Reviewing a three-helix minibinder against a DUF6916 domain

The most distinctive residue of this site is a tryptophan on an exposed strand of the target, set among leucines, valines and a phenylalanine on neighboring strands. The target is a DUF6916 domain-containing protein from Paenibacillus, and the binder is a minibinder of 70 residues. Everything below, structures and outcomes alike, was computed rather than measured: these are in silico predictions of binding, taken from a model's own scoring of the interface.

Target sequence: MNSYSEAVLLQESSFQLPTSLGEPLILKVKEVKDKGSNDMIEQFSLLLEGPLNVPIQQGLYELLHEKLGSVQWLLVPIARGTEGFVYEVVFNLLKSTQ

Starting binder sequence: QSVKEAFAEAVLKRYGKDSPEIRELVEKLVEGYMELTAKQFDDDFDPDSPEGQRIVDALLQSVIQELAQQ

The two are predicted to dock like this:
């Protein structure tokens, strides 16, 4: 994942969080938020929705995606919606000019 | 030691590798993050605190992603 524009293309796609005891947890991309930039970094976030029956605690997890493959992202629970728990993944990407 | 240096060392320790290239990457990420968030960390902001660890984990994510793309 190299940019906000690339992240927007992930809208409505799903990630799998492997579990040791059953089916992987499915996390769906519900929103992509631009959080601003400066000369050094670009910041944006993904909001992921996961199942209410398995709350995920804050942590750095390996997630699997059909197009991205394996990624290691920090999930931060930020809300409980009516259809699922909402997690935020915040990205801080260095700009190519350094 | 500055707060920026303390966070850079915490990220490097968590990543487990330290080279001139990795250290430069981490230092740039810490600096850019702290400037963008518009929050100035106090001299006593501790990377080992709960809020500090969240920031360290987020920057570690960025290091892992940057190095995976090289």
């Amino acid at each position: 994942m190299n940019s906000y524009s690339e992240a927007v293309l992930l809208q409505e796609s799903s990630f799998q969080l492997p579990t040791s005891l059953g089916e992987p947890l499915i996390l769906k991309v519900k929103e992509v938020k631009d959080k601003g930039s400066n000369d050094m970094i670009e910041q944006f976030s993904l909001l992921l929705e996961g199942p209410l029956n398995v709350p995920i605690q804050q942590g750095l997890y390996e997630l699997l995606h059909e197009k991205l493959g394996s990624v290691q992202w920090l999930l931060v629970p930020i809300a409980r919606g009516t259809e699922g728990f909402v997690y935020e993944v915040v990205f801080n990407l260095l700009k190519s000019t350094q | 030691q500055s707060v920026k240096e303390a966070f850079a060392e915490a990220v490097l320790k968590r990543y487990g590798k330290d080279s001139p290239e990795i250290r430069e990457l981490v230092e740039k990420l810490v600096e850019g993050y702290m400037e963008l968030t518009a929050k100035q960390f106090d001299d006593d902001f501790d990377p080992d605190s709960p809020e500090g660890q969240r920031i360290v984990d987020a920057l570690l994510q960025s290091v892992i992603q940057e190095l995976a793309q090289q």

The tryptophan is W73 of the target. In the starting design, the binder's Q61 lay against it from helix 3, while the binder's helix 2 covered the target's L94 and reached the loop around the target's N38. That design was the first baseline, and each variant was compared with the baseline of its time.

The first variant combined L29V on helix 2 with S62I on helix 3. In the baseline, L29 rested on the target's L94, and the side chain of S62 hydrogen-bonded to the backbone of the target's N92. All told, the L29V and S62I variant was predicted to bind the target far more weakly, so the baseline stood. The model gave no trustworthy placement for either new residue. Valine is smaller than leucine, and isoleucine cannot hydrogen-bond through its side chain, so either change may have hurt; the pair cannot be separated.

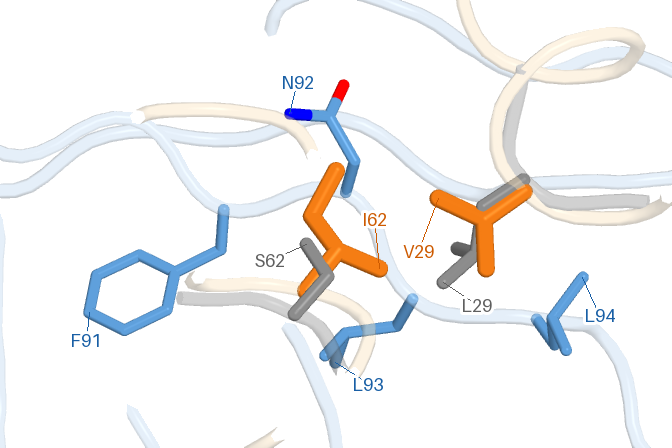
Close-up of L29V and S62I laid onto the earlier design's pose, with the old side chains in gray, the new ones in orange and the target's F91, N92, L93 and L94 in blue. Dashes in these pictures mark polar contacts in a single prediction; a bond that most other predictions lack is treated as absent in the text.

The next variant carried E31K on helix 2 with R54W and E66G on helix 3. E31 had lain against the target's M40, R54 had only grazed Q58, L74 and V76, and E66 had come just within reach of L94. Together, the three mutations yielded a binder that, compared to the baseline, was predicted to grip the target about as firmly, and they were not carried forward. K31 still covered M40, W54 settled on the target's V76 and V90, and the binder's L59 gained contact with N92, while G66 touched nothing steadily. The added aromatic contact may have been offset by losses elsewhere.

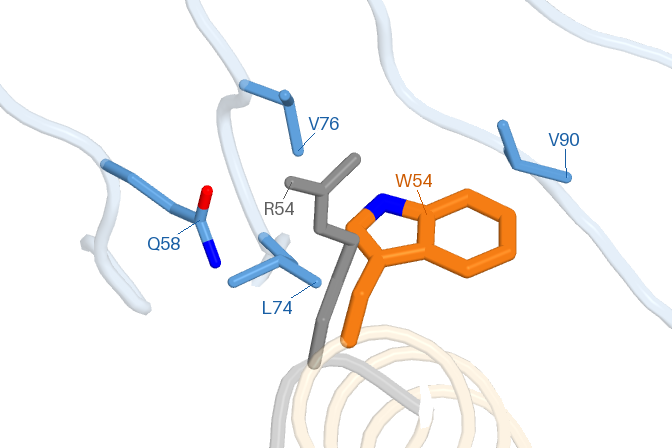
Close-up of R54W, with the target's Q58, L74, V76 and V90.

K28E was then tried alone. K28, on helix 2, had lain along the target's L94. For K28E, the model expected binding to fall sharply, and the baseline kept its lysine. No reliable contacts could be read for E28. The mutation reversed the charge at this position, but the contacts do not show why that should have cost so much.

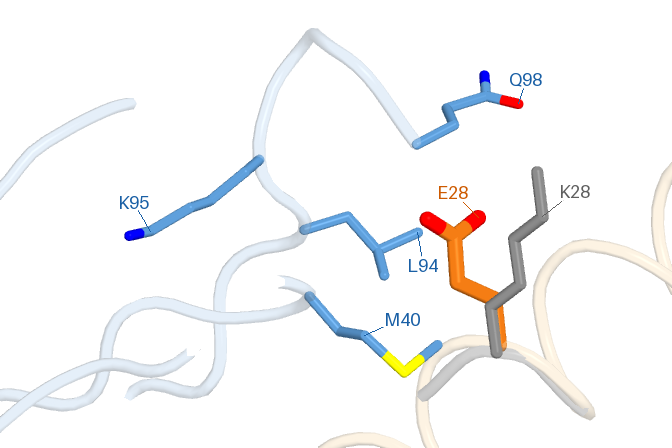
Close-up of K28E laid onto the earlier design's pose, with the target's M40, L94, K95 and Q98.

Another variant paired G32W on helix 2 with E66Y on helix 3. G32 had offered its backbone for a hydrogen bond to the target's N38, and E66 had made only slight contact with L94. Relative to the baseline, G32W with E66Y probably bound far worse, and neither was kept. Neither aromatic residue could be placed with confidence. A bulky indole where glycine had no side chain may have forced the helix away from the target, although E66Y could have contributed.

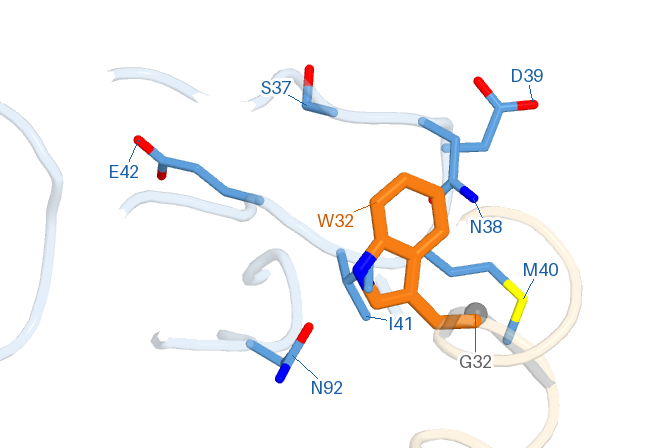
Close-up of G32W laid onto the earlier design's pose, with the target's S37, N38, D39, M40, I41, E42 and N92.

L29V came back with a different partner, E31D, both on helix 2. L29 had covered the target's L94, and E31 had covered M40. According to the structural model, L29V with E31D decreased binding to the target by a wide margin, and the baseline was unchanged. Neither residue had a dependable position in the prediction. Both mutations shortened a side chain, which may have left L94 and M40 less well covered, but the variant does not show which one mattered.

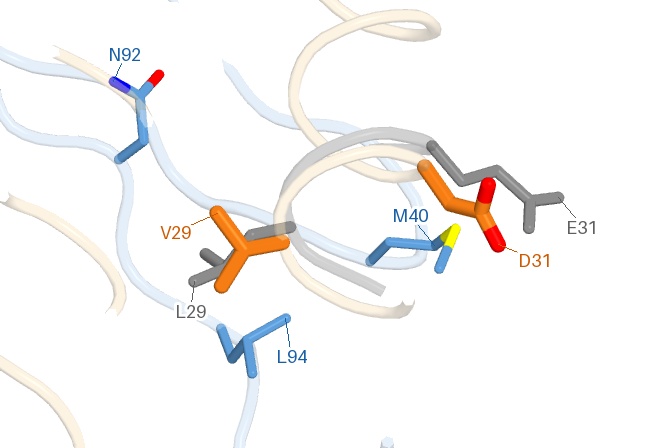
Close-up of L29V and E31D laid onto the earlier design's pose, with the target's M40, N92 and L94.

I64V trimmed a helix 3 residue that had made only marginal contact with the target's L60 and Q72. Introduced into this binder, I64V was predicted to be a serious setback for binding, and I64 stayed in the baseline. The model offered no reliable pose for V64. The mutation was small and the original contact slight, so the contacts do not explain the size of the drop.

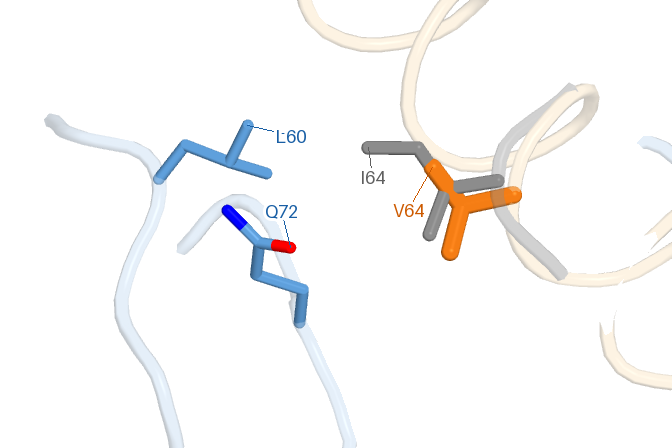
Close-up of I64V laid onto the earlier design's pose, with the target's L60 and Q72.

L36V, also a single mutation, changed the helix 2 residue with the broadest reach: L36 had been buried against the target's G36, S37, N38, I41 and Q43. All told, the L36V variant was predicted to bind the target far more weakly, and it was set aside. No confident contacts remained to be read at V36. Valine is the smaller side chain and probably filled this patch less completely.

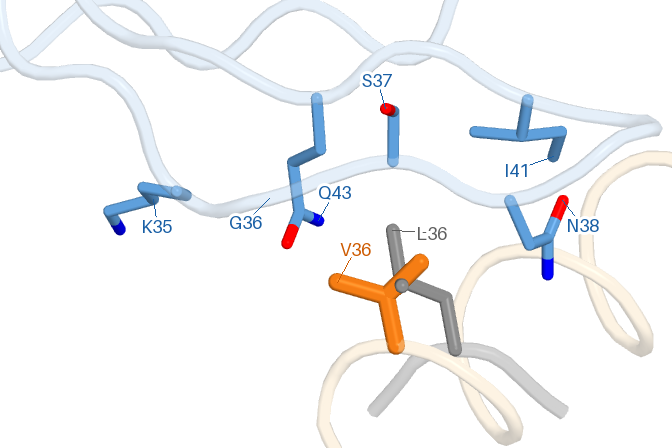
Close-up of L36V, with the target's K35, G36, S37, N38, I41 and Q43.

The following variant joined E24R and K28E on helix 2 to Q61F on helix 3. E24 had no steady contact with the target, and K28 lay on L94. Q61 sat against W73, and its side chain hydrogen-bonded to the backbone of L74 and V90. Together, the three mutations yielded a binder that, compared to the baseline, was predicted to grip the target more firmly, and all three entered the new baseline. F61 gave up those hydrogen bonds but spread across the target's L60, W73, L74, V89 and F91. E28 stayed on L94 and gained a hydrogen bond to S96, while R24 still touched nothing steadily. Around them, L29 also reached N92, and the side chain of Q65 bonded to the backbone of Q72. An aromatic ring probably suits this greasy surface better than an amide, but the three mutations share the credit.

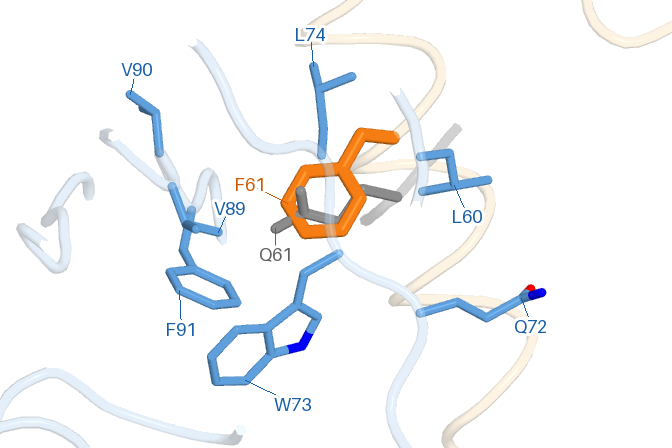
Close-up of Q61F, with the target's L60, Q72, W73, L74, V89, V90 and F91.

A58I enlarged a small helix 3 residue that had only skimmed the target's L74 and N92. For A58I, the model expected binding to rise, and I58 joined the baseline. The new side chain lay firmly against the target's V90. Since this was the only mutation, the gain can be assigned to it, and the likely reason is simply more nonpolar surface facing a nonpolar neighbor.

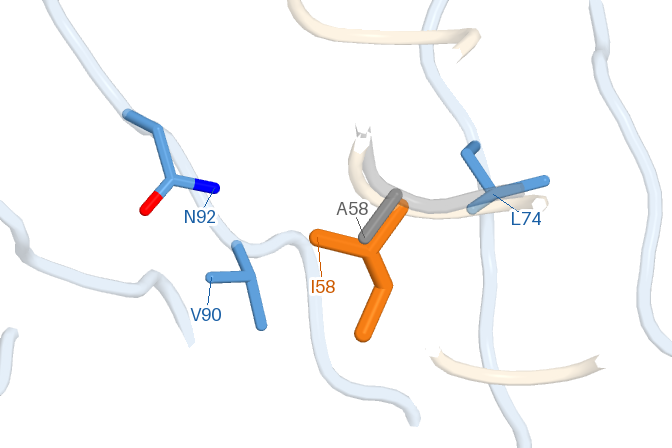
Close-up of A58I, with the target's L74, V90 and N92.

Q65F replaced the helix 3 glutamine whose side chain hydrogen-bonded to the backbone of the target's Q72. Relative to the baseline, Q65F probably bound about the same, and Q65 was retained. F65 covered the target's F91 and L93, but the bond to Q72 disappeared, as did the one from the binder's Q69 to the backbone of M1. The nonpolar gain and the polar losses may have roughly cancelled.

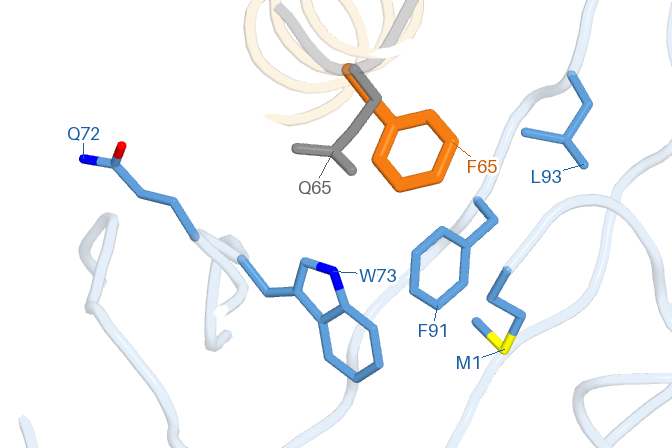
Close-up of Q65F, with the target's M1, Q72, W73, F91 and L93.

Q69A cut back a residue near the end of helix 3. The side chain of Q69 had hydrogen-bonded to the backbone of the target's M1 and also to N2. According to the structural model, Q69A left binding to the target largely unaffected, and the baseline kept its glutamine. A69 made no steady contact at all. Those hydrogen bonds therefore seem to have contributed little, perhaps because polar groups like these can bond to water instead.

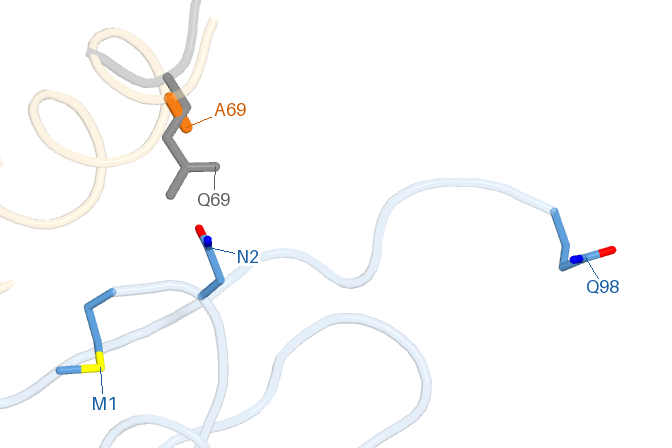
Close-up of Q69A, with the target's M1, N2 and Q98.

L25T on helix 2 was combined with I64K on helix 3. L25 had rested on the target's L94, and I64 had come only marginally close to the target's L60. Introduced into this binder, L25T with I64K was predicted to be a roughly neutral change for binding, and neither was adopted. T25 kept only a trace of contact with L94, and K64 stayed just as marginal beside L60. The loss of nonpolar cover from L25 seems to have been affordable here, at least in this pairing.

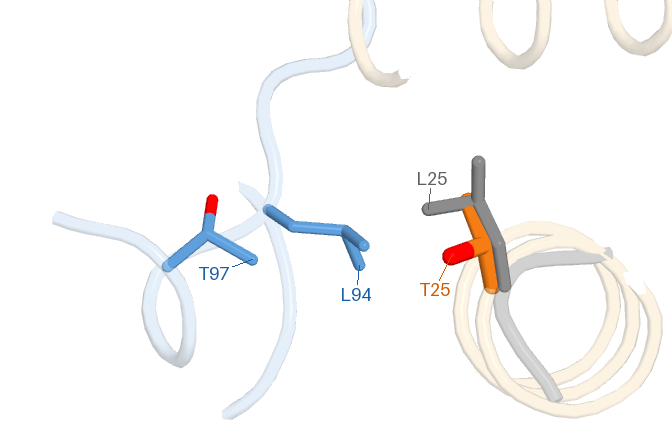
Close-up of L25T, with the target's L94 and T97.

I64K appeared again, this time beside T37N at the end of helix 2. T37 had only grazed the target's Q43, and I64 still had its slight contact with L60. All told, the T37N and I64K variant was predicted to bind the target about as well as the baseline, which did not change. N37 and K64 kept the same faint contacts, while the binder's Y33 gained some contact with N92. With both positions at the fringe of the interface, there was probably little to win or lose.

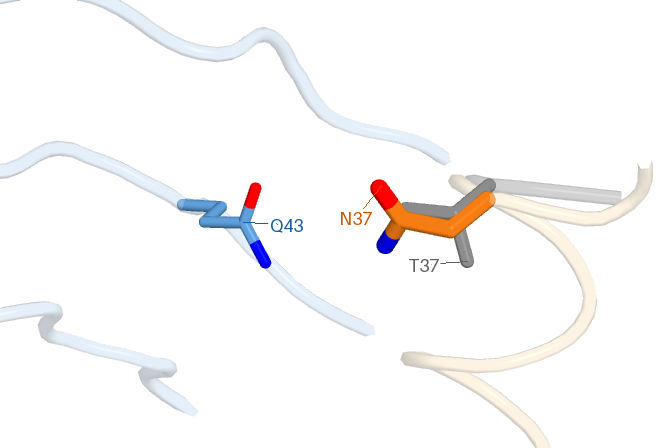
Close-up of T37N, with the target's Q43.

A triple variant brought E31W on helix 2 together with D57M and S62H on helix 3. E31 had lain against the target's M40, D57 had hydrogen-bonded to Q58, and S62 had hydrogen-bonded to N92. Together, these mutations yielded a binder that, compared to the baseline, was predicted to grip the target far less firmly, and none was kept. The model could not place any of the three with confidence. All the new side chains were larger, and methionine cannot replace the hydrogen bond of D57, so crowding and lost polar contact are both plausible, with no way to apportion them.

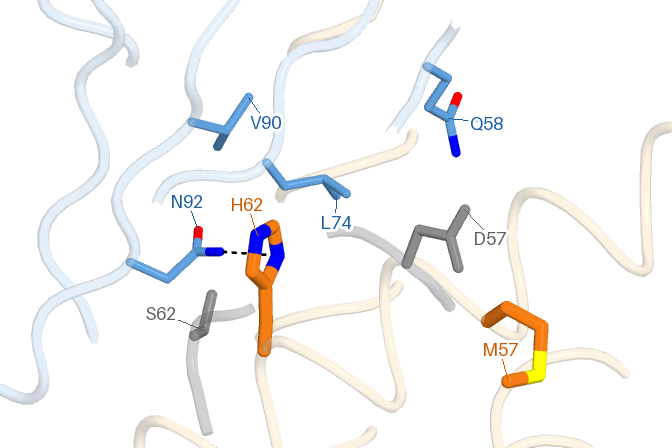
Close-up of D57M and S62H, with the target's Q58, L74, V90 and N92.

T37N was next grouped with K39E and Q40E, both in the loop after helix 2. T37 made only faint contact with the target's Q43, and K39 and Q40 had no steady contact. For T37N with K39E and Q40E, the model expected binding to hold about level, and the baseline remained as it was. N37 still skirted Q43, and neither glutamate found a partner on the target. Residues so far from the surface probably had little direct influence, even with a change of charge.

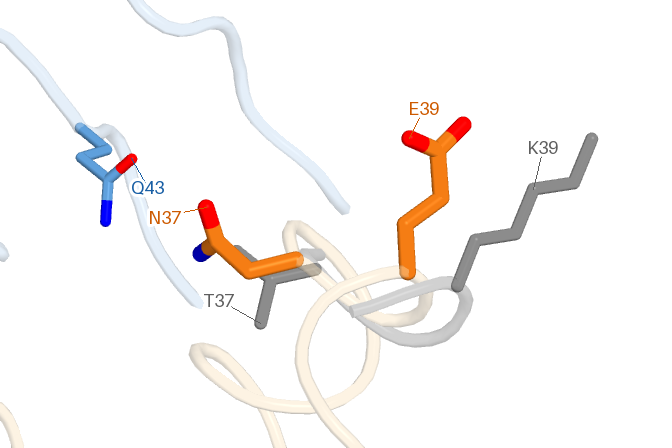
Close-up of T37N and K39E, with the target's Q43.

E28K restored the original lysine on helix 2, and F61N accompanied it on helix 3. E28 had covered the target's L94 and hydrogen-bonded to S96, while F61 had spanned L60, W73, L74, V89 and F91. Relative to the baseline, E28K with F61N probably bound far worse, and both were dropped. K28 still lay on L94 but no longer bonded to S96. N61 hydrogen-bonded through its side chain to the backbone of L74 and V90, yet covered only L74. The binder's Q65 moved onto W73 and F91, losing its bond to Q72, and E66 lost one to T97. A small polar side chain probably could not replace the broad cover of the phenylalanine, although E28K may share the blame.

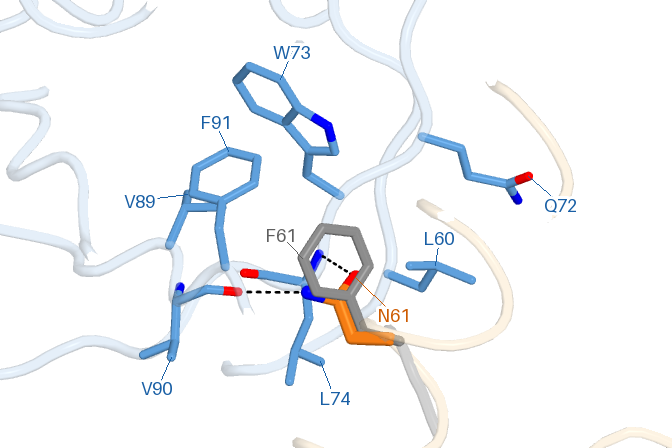
Close-up of F61N, with the target's L60, Q72, W73, L74, V89, V90 and F91.

Q40E returned with L60A, which shortened a helix 3 residue of the binder. Neither the binder's Q40 nor its L60 had any steady contact with the target. According to the structural model, Q40E with L60A increased binding to the target, and both passed into the baseline. E40 and A60 were equally free of contact, so the interface does not explain the gain, and the two mutations cannot be told apart.

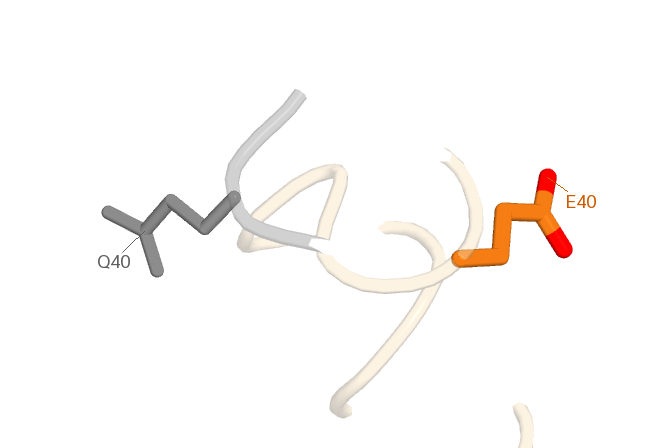
Close-up of Q40E with the old binder laid onto the new pose; no target residue lies close enough to be drawn.

Another variant put L36V on helix 2 together with L59F and S62D on helix 3. L36 had filled the patch formed by the target's G36, S37, N38, I41 and Q43, L59 had only brushed N92, and S62 had hydrogen-bonded to N92. Introduced into this binder, L36V with L59F and S62D was predicted to be a severe setback for binding, and the baseline stood. No dependable contacts could be read for the new residues. The smaller valine probably again left the patch poorly filled, though the other two mutations may have added to the loss.

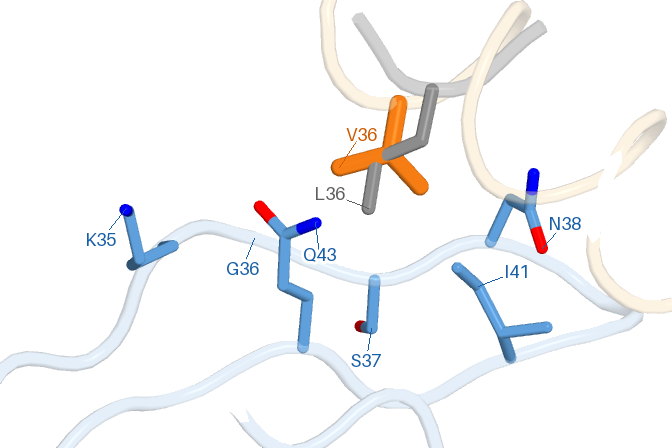
Close-up of L36V, with the target's K35, G36, S37, N38, I41 and Q43.

The overall best design was therefore the baseline carrying E24R, K28E, Q40E, A58I, L60A and Q61F, predicted to bind far better than the starting binder.

Final binder sequence: QSVKEAFAEAVLKRYGKDSPEIRRLVEELVEGYMELTAKEFDDDFDPDSPEGQRIVDILAFSVIQELAQQ

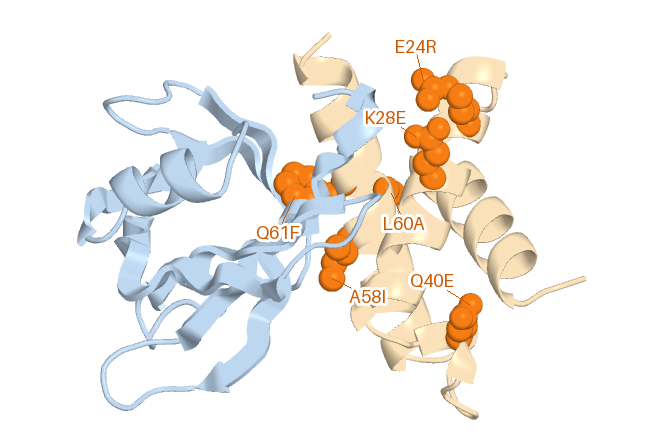
The whole final complex, with the target in pale blue, the binder in pale orange and the side chains that differ from the start shown as orange spheres.

What this target wants, as far as the predictions go, is a nonpolar face on two helices, with a few well-placed polar contacts around it. On helix 2, they favor leucine at 36, against the target's G36 to Q43 stretch; valine there was costly even alone. Leucine at 29 also looks worth keeping, since both variants with valine fell sharply, though each carried a second mutation. Glycine at 32 keeps a backbone hydrogen bond to N38, and the one bulky replacement tried there, alongside E66Y, did badly.

On helix 3, the predictions favor a broad aromatic at 61, over W73 and its neighbors, and a branched nonpolar residue at 58, against V90. The evidence for 58 is the cleaner of the two, because A58I was tested alone. Serine at 62 is best left in place: isoleucine, histidine and aspartate all appeared in variants that lost heavily, though never alone.

Position 28 depends on its surroundings. Glutamate was harmful by itself in the starting design, yet was part of a better one once R24 and F61 were present. Position 64 is similarly hard to read, since valine hurt in the starting design while lysine was tolerated later in two combinations. Positions 37 and 39 appear forgiving, as does 69, where losing hydrogen bonds to M1 and N2 changed little. At 65, glutamine and phenylalanine came out about even. The main things to avoid are shortening the leucine at 36, giving up the aromatic cover over W73, and crowding helix 2 where it passes close to N38.